# Substitutions in a minibinder against a Persicobacter N-acetyltransferase

The starting design was a 77-residue minibinder that laid two helices and their connecting loop against an N-acetyltransferase from Persicobacter. All structures and binding outcomes described here were computed, not measured.

Target: MMEKRKIEQIHPVLCHRIRQQVMWPDQPLSFVQLDQDEEGIHHGYYTEDKLVGVLSWFFEDGKAQFRKFAVLPEFQSKGIGTELLTYGLDEMRRLSVKQVWCNARIEKSDFYTRFGLERTTERFQRKGKEYVIMRMNLT

Starting binder: MSEKMKEALRELEKQARKKIKYFRKLPGIKFTDEEIYRYFRGYSRYVLVEEYPFSPEEIELAERLLKEMFERLLKEQ

Folding the sequences together gives this model.
């Protein structure tokens, strides 16, 4: 049972460690660093004072993109991803963001539909993985 | 106050100015001053707690000074 849970704004360096472990374990930390990390908002999910999940948000033209959504493997399938994305979406609604979007891995895209994101026809491959762009209007 | 602490506060002030300017100017999205401070605080705590690091007593002093500095910067703009 995870009794003590919180979501905080965190420094992007903390995101890099989690991103690498979950998404690209065979790549150096620089591989998961984003040029816009200094301008993004980074959310960290803590349970029992351990950082176990991360999600980053970037803003342009009244829209918000979320990227690098990752939960440590031993903490997956426990609702943490749902809590973290729900928190982020609530923040975007409060900020009056007009649309949220992401580049979703195809095999993970069903998860995002539960929150109201819809797959577009835009697909692409990058670094050996296939993605679809997903969007949701908030207003 | 130590030379390292003075350096850290100087660099964190630069970061605070950058964050205030960036988030206040985003088209179509308006962050409150409290939200911008919260993002800055997450950034500054990592610097104080993990990067240097500083002692708990030093961190308590630094956070008080940084909050006062942030409030001053918000009024300048």
């Amino acid at each position: 049972m995870m009794e003590k849970r919180k979501i905080e704004q965190i420094h992007p360096v903390l995101c890099h460690r989690i991103r690498q472990q979950v998404m690209w374990p065979d790549q150096p930390l620089s591989f998961v660093q984003l040029d816009q990390d200094e301008e993004g908002i980074h959310h960290g999910y803590y349970t029992e004072d351990k950082l176990v999940g991360v999600l980053s948000w970037f803003f342009e033209d009244g829209k918000a993109q979320f990227r690098k959504f990752a939960v440590l493997p031993e903490f997956q399938s426990k609702g943490i991803g749902t809590e973290l994305l729900t928190y982020g979406l609530d923040e975007m609604r409060r900020l009056s963001v007009k649309q949220v979007w992401c580049n979703a891995r195809i095999e993970k895209s069903d998860f995002y539909t539960r929150f109201g994101l819809e797959r577009t026809t835009e697909r692409f491959q990058r670094k050996g993985k296939e993605y679809v762009i997903m969007r949701m209007n908030l207003t | 106050m130590s030379e390292k602490m003075k350096e850290a506060l100087r660099e964190l002030e630069k970061q605070a100015r950058k964050k205030i300017k960036y988030f206040r100017k985003l088209p179509g999205i308006k962050f409150t001053d409290e939200e911008i401070y919260r993002y800055f605080r997450g950034y500054s705590r990592y610097v104080l707690v993990e990067e240097y690091p500083f002692s708990p007593e030093e961190i308590e002093l630094a956070e008080r000074l940084l909050k006062e500095m942030f409030e001053r910067l918000l009024k300048e703009q």

The binder's Phe23, Leu26, Ile29, Phe31 and Tyr39 covered a hydrophobic patch formed by the target's Ile41, Phe59, Leu95 and Val97. On the binder's first helix, Tyr22 rested against target Glu39. On its second, Glu35, Arg38 and Glu50 formed salt bridges with the target's Arg94, Glu91 and Arg17, respectively, while Tyr43 and Tyr46 lay against target His11.

Each step below was made from, and compared with, the best design so far, called the reference.

## Step 1: p.Arg38Met

It seemed that p.Arg38Met left predicted affinity lower. The binder's Arg38 had leaned on target Gln9 and paired with target Glu91, despite the nearby positive charge of target Arg94. Methionine could not be placed reliably, but its inability to form that salt bridge may explain the loss.

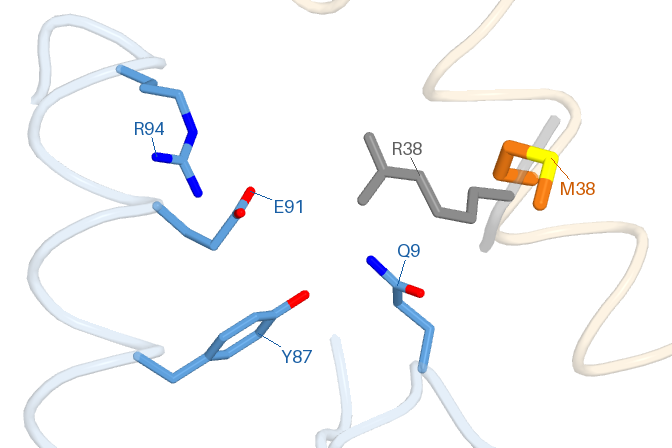
The p.Arg38Met site, with the old side chain in gray, the new in orange, and target Gln9, Tyr87, Glu91 and Arg94 in blue. In every panel, a dashed line is a polar contact in that particular model; only those that persist from model to model count as bonds in the text.

## Step 2: p.Glu35His

Variant p.Glu35His was predicted to be affinity-preserving. Glutamate had bridged to target Arg94 while sitting near the like charge of target Glu91; histidine settled against target Leu95 instead. New contacts elsewhere, including binder Phe23 with target Phe59, may have offset the lost bridge. The substitution was not kept.

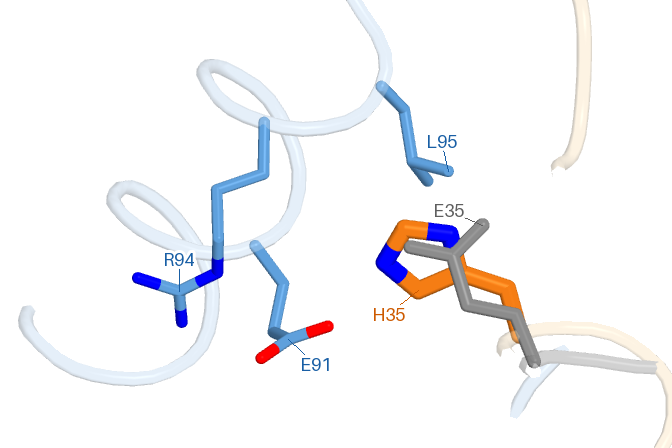
The p.Glu35His site beside target Glu91, Arg94 and Leu95.

## Step 3: p.Arg38Leu

Owing to p.Arg38Leu, the modelled complex weakened. No dependable pose emerged. Leucine, like methionine, offered a hydrocarbon-rich surface where arginine had met target Glu91, again suggesting that the positive charge was useful.

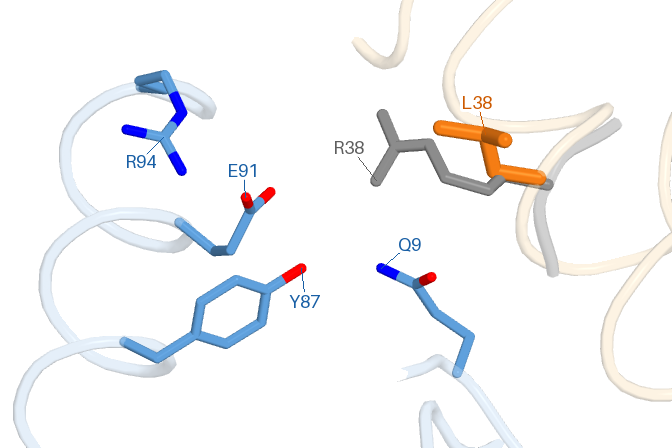
The p.Arg38Leu site with target Gln9, Tyr87, Glu91 and Arg94.

## Step 4: p.Glu50Trp

The substitution p.Glu50Trp appeared to lower computed affinity. Glutamate had paired with target Arg17, whereas tryptophan's placement was uncertain. Its bulky ring may have been hard to accommodate at this end of the interface.

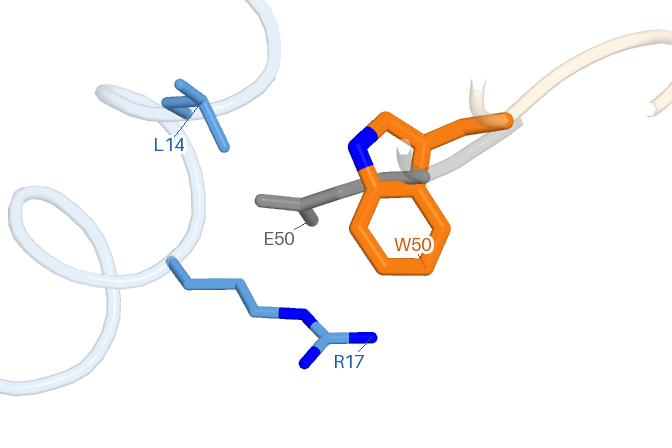
The p.Glu50Trp site near target Leu14 and Arg17.

## Step 5: p.Tyr46Gly

The prediction classed p.Tyr46Gly as affinity-preserving. Tyrosine had covered the target's His11, Val13 and Leu14, while glycine only grazed His11. The binder's Lys19 and Tyr43 gained hydrogen bonds to target Glu38, perhaps compensating for the missing ring. The starting design remained the reference.

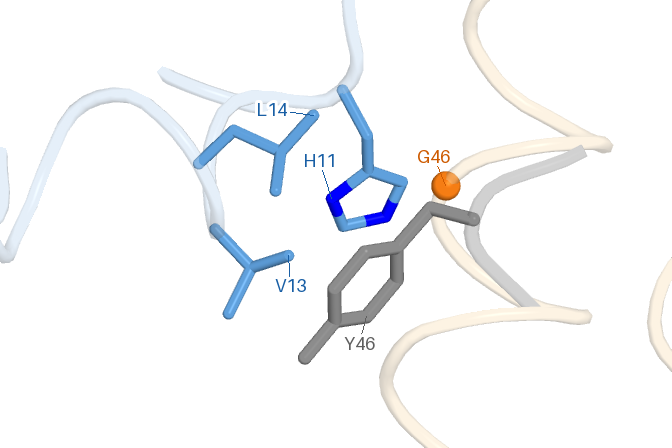
The p.Tyr46Gly site with target His11, Val13 and Leu14.

## Step 6: p.Tyr22Glu

With p.Tyr22Glu, the modelled complex weakened sharply. The tyrosine had lain against target Glu39, and the variant had no trustworthy pose. A plausible cause is repulsion between the new carboxylate and the target's acidic stretch of Asp37, Glu38 and Glu39.

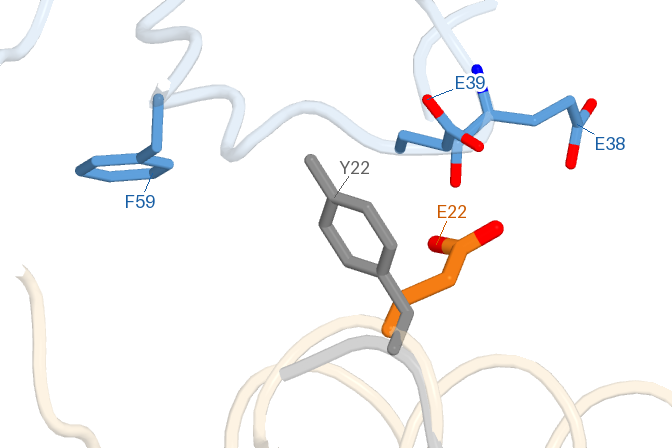
Variant p.Tyr22Glu laid onto the earlier design's pose, with target Glu38, Glu39 and Phe59.

## Step 7: p.Leu26Lys

It seemed that p.Leu26Lys left predicted affinity higher. In the binder's loop, lysine retained leucine's packing against target Phe59 and added a hydrogen bond to that residue's backbone. Lysine can do both because its amine sits at the end of a long hydrocarbon stem, which probably explains the gain. Binder Tyr22 also acquired a hydrogen bond to the backbone of target Glu39. This variant became the reference.

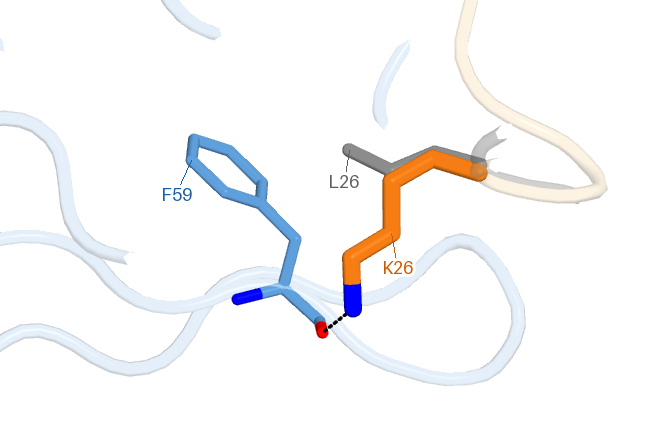
The p.Leu26Lys site beside target Phe59.

## Step 8: p.Phe23Asn

Variant p.Phe23Asn was predicted to be strongly affinity-lowering. Phenylalanine had reached from the first helix to target Ile41. Asparagine could not be positioned with confidence, but a small polar amide would presumably cover that hydrophobic side chain poorly.

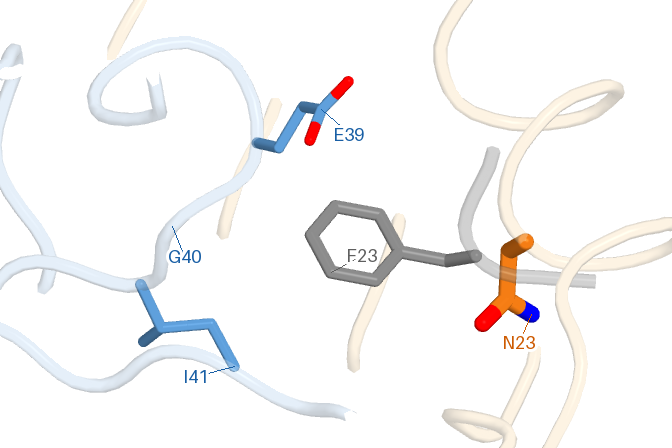
Variant p.Phe23Asn laid onto the earlier design's pose, with target Glu39, Gly40 and Ile41.

## Step 9: p.Phe23Lys

Owing to p.Phe23Lys, the computed complex became much weaker. Its pose was also unresolved. Lysine had suited binder position 26, but here it probably brought a charge to a place where target Ile41 needed nonpolar cover.

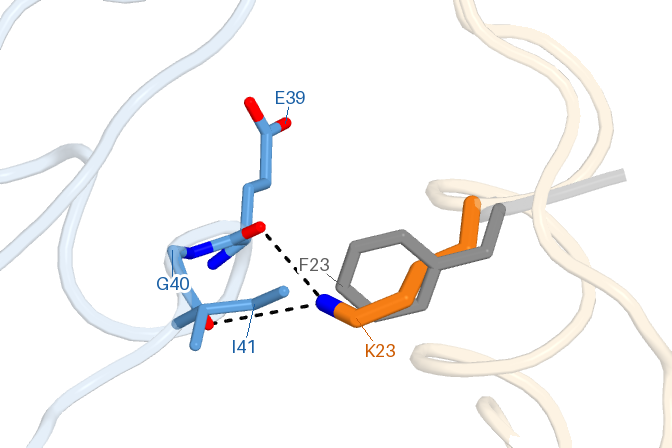
The p.Phe23Lys site with target Glu39, Gly40 and Ile41.

## Step 10: p.Gln15Tyr + p.Glu35Arg

Together, p.Gln15Tyr + p.Glu35Arg appeared to leave predicted affinity far lower. In the reference, binder Gln15 had only brushed target Glu38, and binder Glu35 target Leu95, so the old contacts do not explain the drop. The variant had no reliable pose. Arginine might have repelled target Arg94, but neither substitution was tested alone.

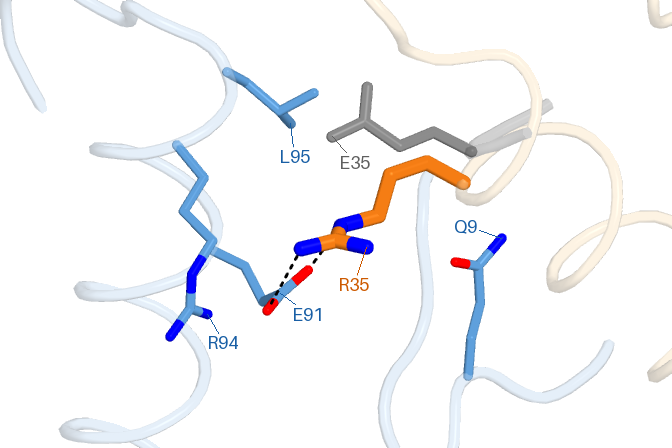
The p.Glu35Arg site with target Gln9, Glu91, Arg94 and Leu95.

## Step 11: p.Tyr39Val

The prediction marked p.Tyr39Val as strongly affinity-enhancing. Tyrosine had packed against the target's Gln9 and Ile41. Valine kept the Ile41 contact, and its backbone formed a hydrogen bond to Gln9. The smaller side chain may have let the second helix sit more snugly.

Elsewhere, binder Lys19 gained a salt bridge with target Glu38, and binder Glu35 settled against target Leu95. Hydrogen bonds from binder Tyr22 to target Glu39 and from binder Tyr46 to target Arg17 disappeared. Val39 joined Lys26 in the reference.

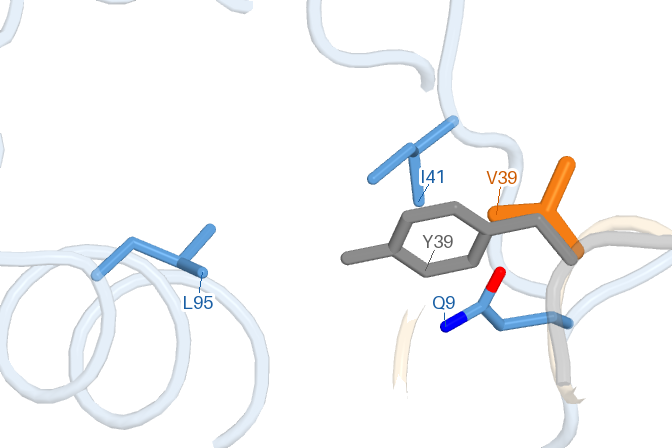
The p.Tyr39Val site with target Gln9, Ile41 and Leu95.

## Step 12: p.Tyr22Leu + p.Glu35Asp

With p.Tyr22Leu + p.Glu35Asp, the modelled complex strengthened. Leucine rested on target Glu39 as tyrosine had. Binder Glu35 had lain against target Leu95 and near the negative target Glu91; the shorter aspartate instead formed a salt bridge with target Arg94.

Meanwhile, binder Arg38 came close to that same arginine, and binder Lys26 lost its hydrogen bond to target Phe59. Better charge pairing may have outweighed these costs, although the credit cannot be divided between the substitutions. Both were carried forward.

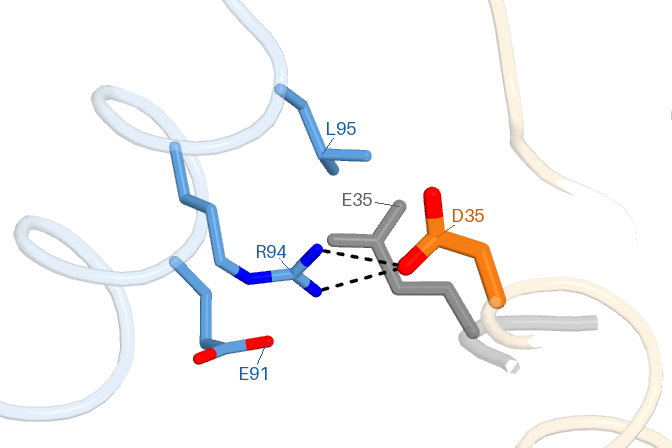
The p.Glu35Asp site beside target Glu91, Arg94 and Leu95.

## Step 13: p.Ser2Thr

It seemed that p.Ser2Thr left predicted affinity where it was. Neither side chain, near the binder's amino terminus, made lasting contact with the target. The reference was unchanged.

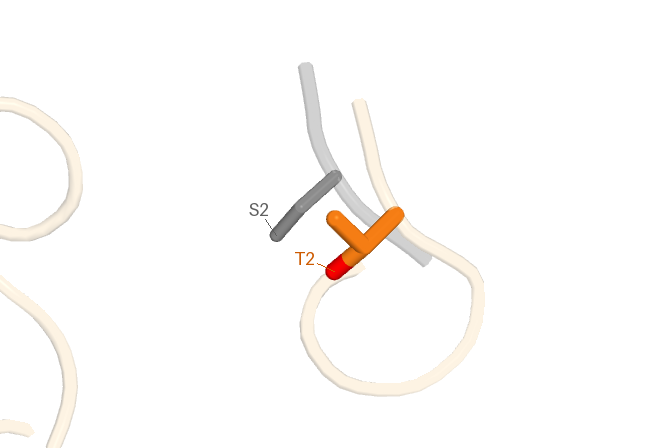
The p.Ser2Thr site, with no target residue close enough to draw.

## Step 14: p.Tyr46Phe + p.Glu50Asp

Variant p.Tyr46Phe + p.Glu50Asp was computed to be affinity-preserving. Phenylalanine retained tyrosine's packing on the target's His11, Val13 and Leu14. Aspartate lost the bridge to target Arg17 and merely skimmed target Leu14, suggesting that neither the hydroxyl nor the bridge was essential. The pair was not adopted.

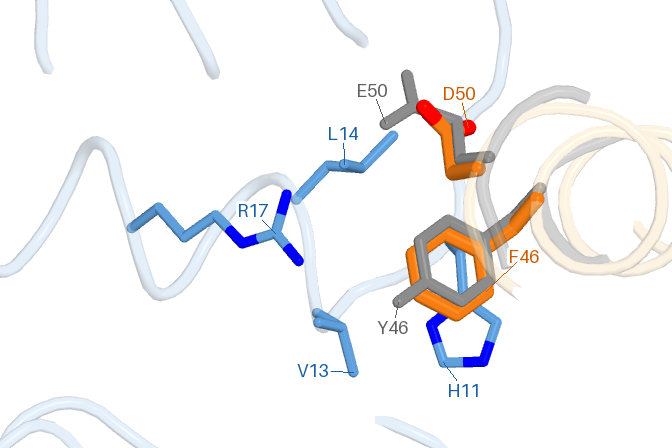
The p.Tyr46Phe + p.Glu50Asp sites with target His11, Val13, Leu14 and Arg17.

## Step 15: p.Ile29Ala

After p.Ile29Ala, the modelled complex held about as well as before. Isoleucine had touched the target's Phe59, Gly62 and Val97, of which alanine reached only Phe59. The loop may have compensated, since binder Lys30 gained a backbone-to-backbone hydrogen bond with target Leu95 and contact with target Ser96. The reference kept Ile29.

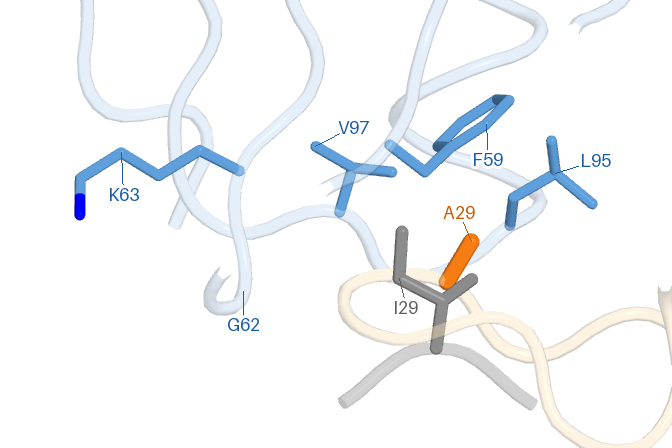
The p.Ile29Ala site with target Phe59, Gly62, Lys63, Leu95 and Val97.

## Step 16: p.Leu22Met + p.Phe23Arg

The pair p.Leu22Met + p.Phe23Arg appeared to lower predicted affinity. Methionine kept leucine's contact with target Glu39 and added target Glu38. Arginine abandoned target Ile41 and formed hydrogen bonds to the target backbone at Glu39 and Gly40. Those polar contacts probably failed to replace the phenylalanine's packing, though methionine's part was not isolated.

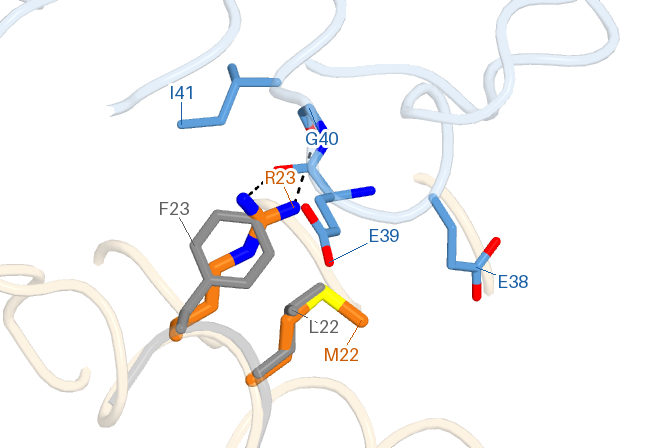
The p.Leu22Met + p.Phe23Arg sites with target Glu38, Glu39, Gly40 and Ile41.

## Step 17: p.Glu50Arg

Variant p.Glu50Arg was affinity-preserving in the prediction. The salt bridge to target Arg17 gave way to a faint contact with target Leu14. Because even charge reversal was tolerated, the earlier tryptophan result more likely reflected bulk or hydrophobicity than a missing bridge. The reference retained Glu50.

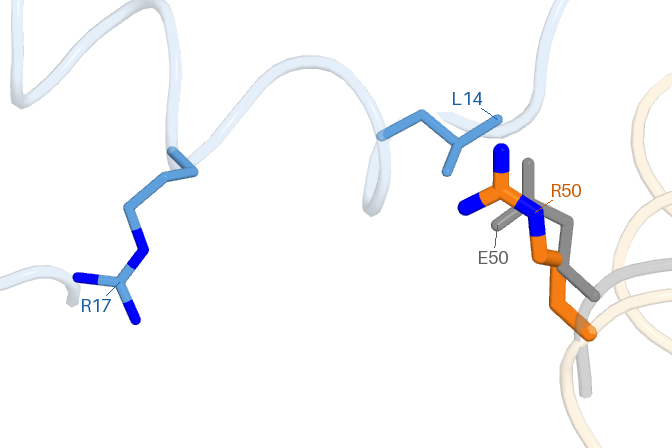
The p.Glu50Arg site near target Leu14 and Arg17.

## Step 18: p.Phe23Leu + p.Tyr46Lys

Owing to p.Phe23Leu + p.Tyr46Lys, the modelled complex weakened greatly. Leucine failed to maintain contact with target Ile41, while lysine kept the target's His11 and Val13 but lost Leu14. Since binder position 46 had tolerated even glycine, position 23 is the likelier cause, although the lysine may have contributed.

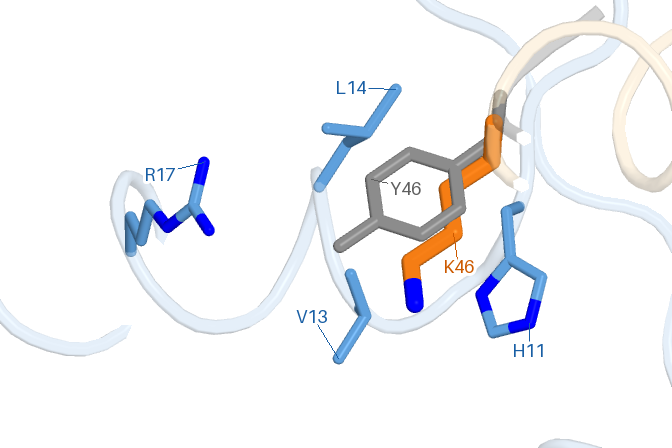
The p.Tyr46Lys site with target His11, Val13, Leu14 and Arg17.

## The resulting design

The best design was the reference from step 12, carrying p.Tyr22Leu + p.Leu26Lys + p.Glu35Asp + p.Tyr39Val. Its interface was confidently modelled, and its predicted binding was far better than that of the starting design.

Final binder: MSEKMKEALRELEKQARKKIKLFRKKPGIKFTDEDIYRVFRGYSRYVLVEEYPFSPEEIELAERLLKEMFERLLKEQ

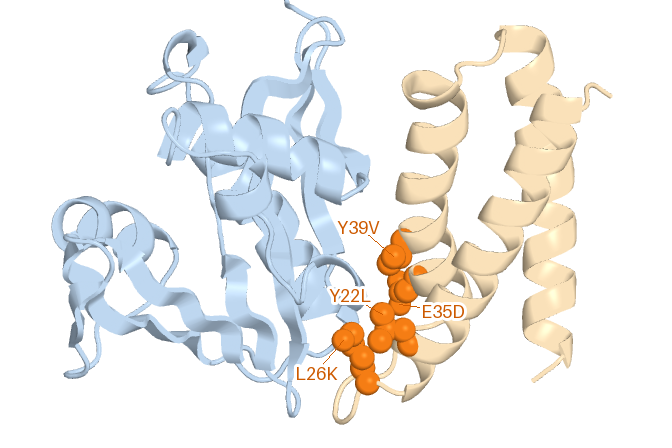
The whole final complex, with the target in pale blue, the binder in pale orange, and side chains that differ from the start as orange spheres.

## What this target wants from a binder

The predictions favor hydrophobic cover over the target's Ile41, Phe59 and Leu95. On the binder, that means phenylalanine at 23, where every variant with a replacement fared worse, and compact valine rather than tyrosine at 39. Binder Phe31 spanned this patch but was never varied.

Around the patch, the favored binder has lysine at 26, packing on target Phe59 while reaching a target backbone group (Glu39 in the final model), and arginine at 38 facing target Glu91. Leucine at 22 and aspartate at 35 are favored as a pair, meeting the target's Glu39 and Arg94. Binder positions 29, 46 and 50 appear more forgiving than their contacts suggest.

The predictions argue against giving the binder glutamate at 22, a polar or charged residue at 23, a nonpolar residue at 38, or tryptophan at 50.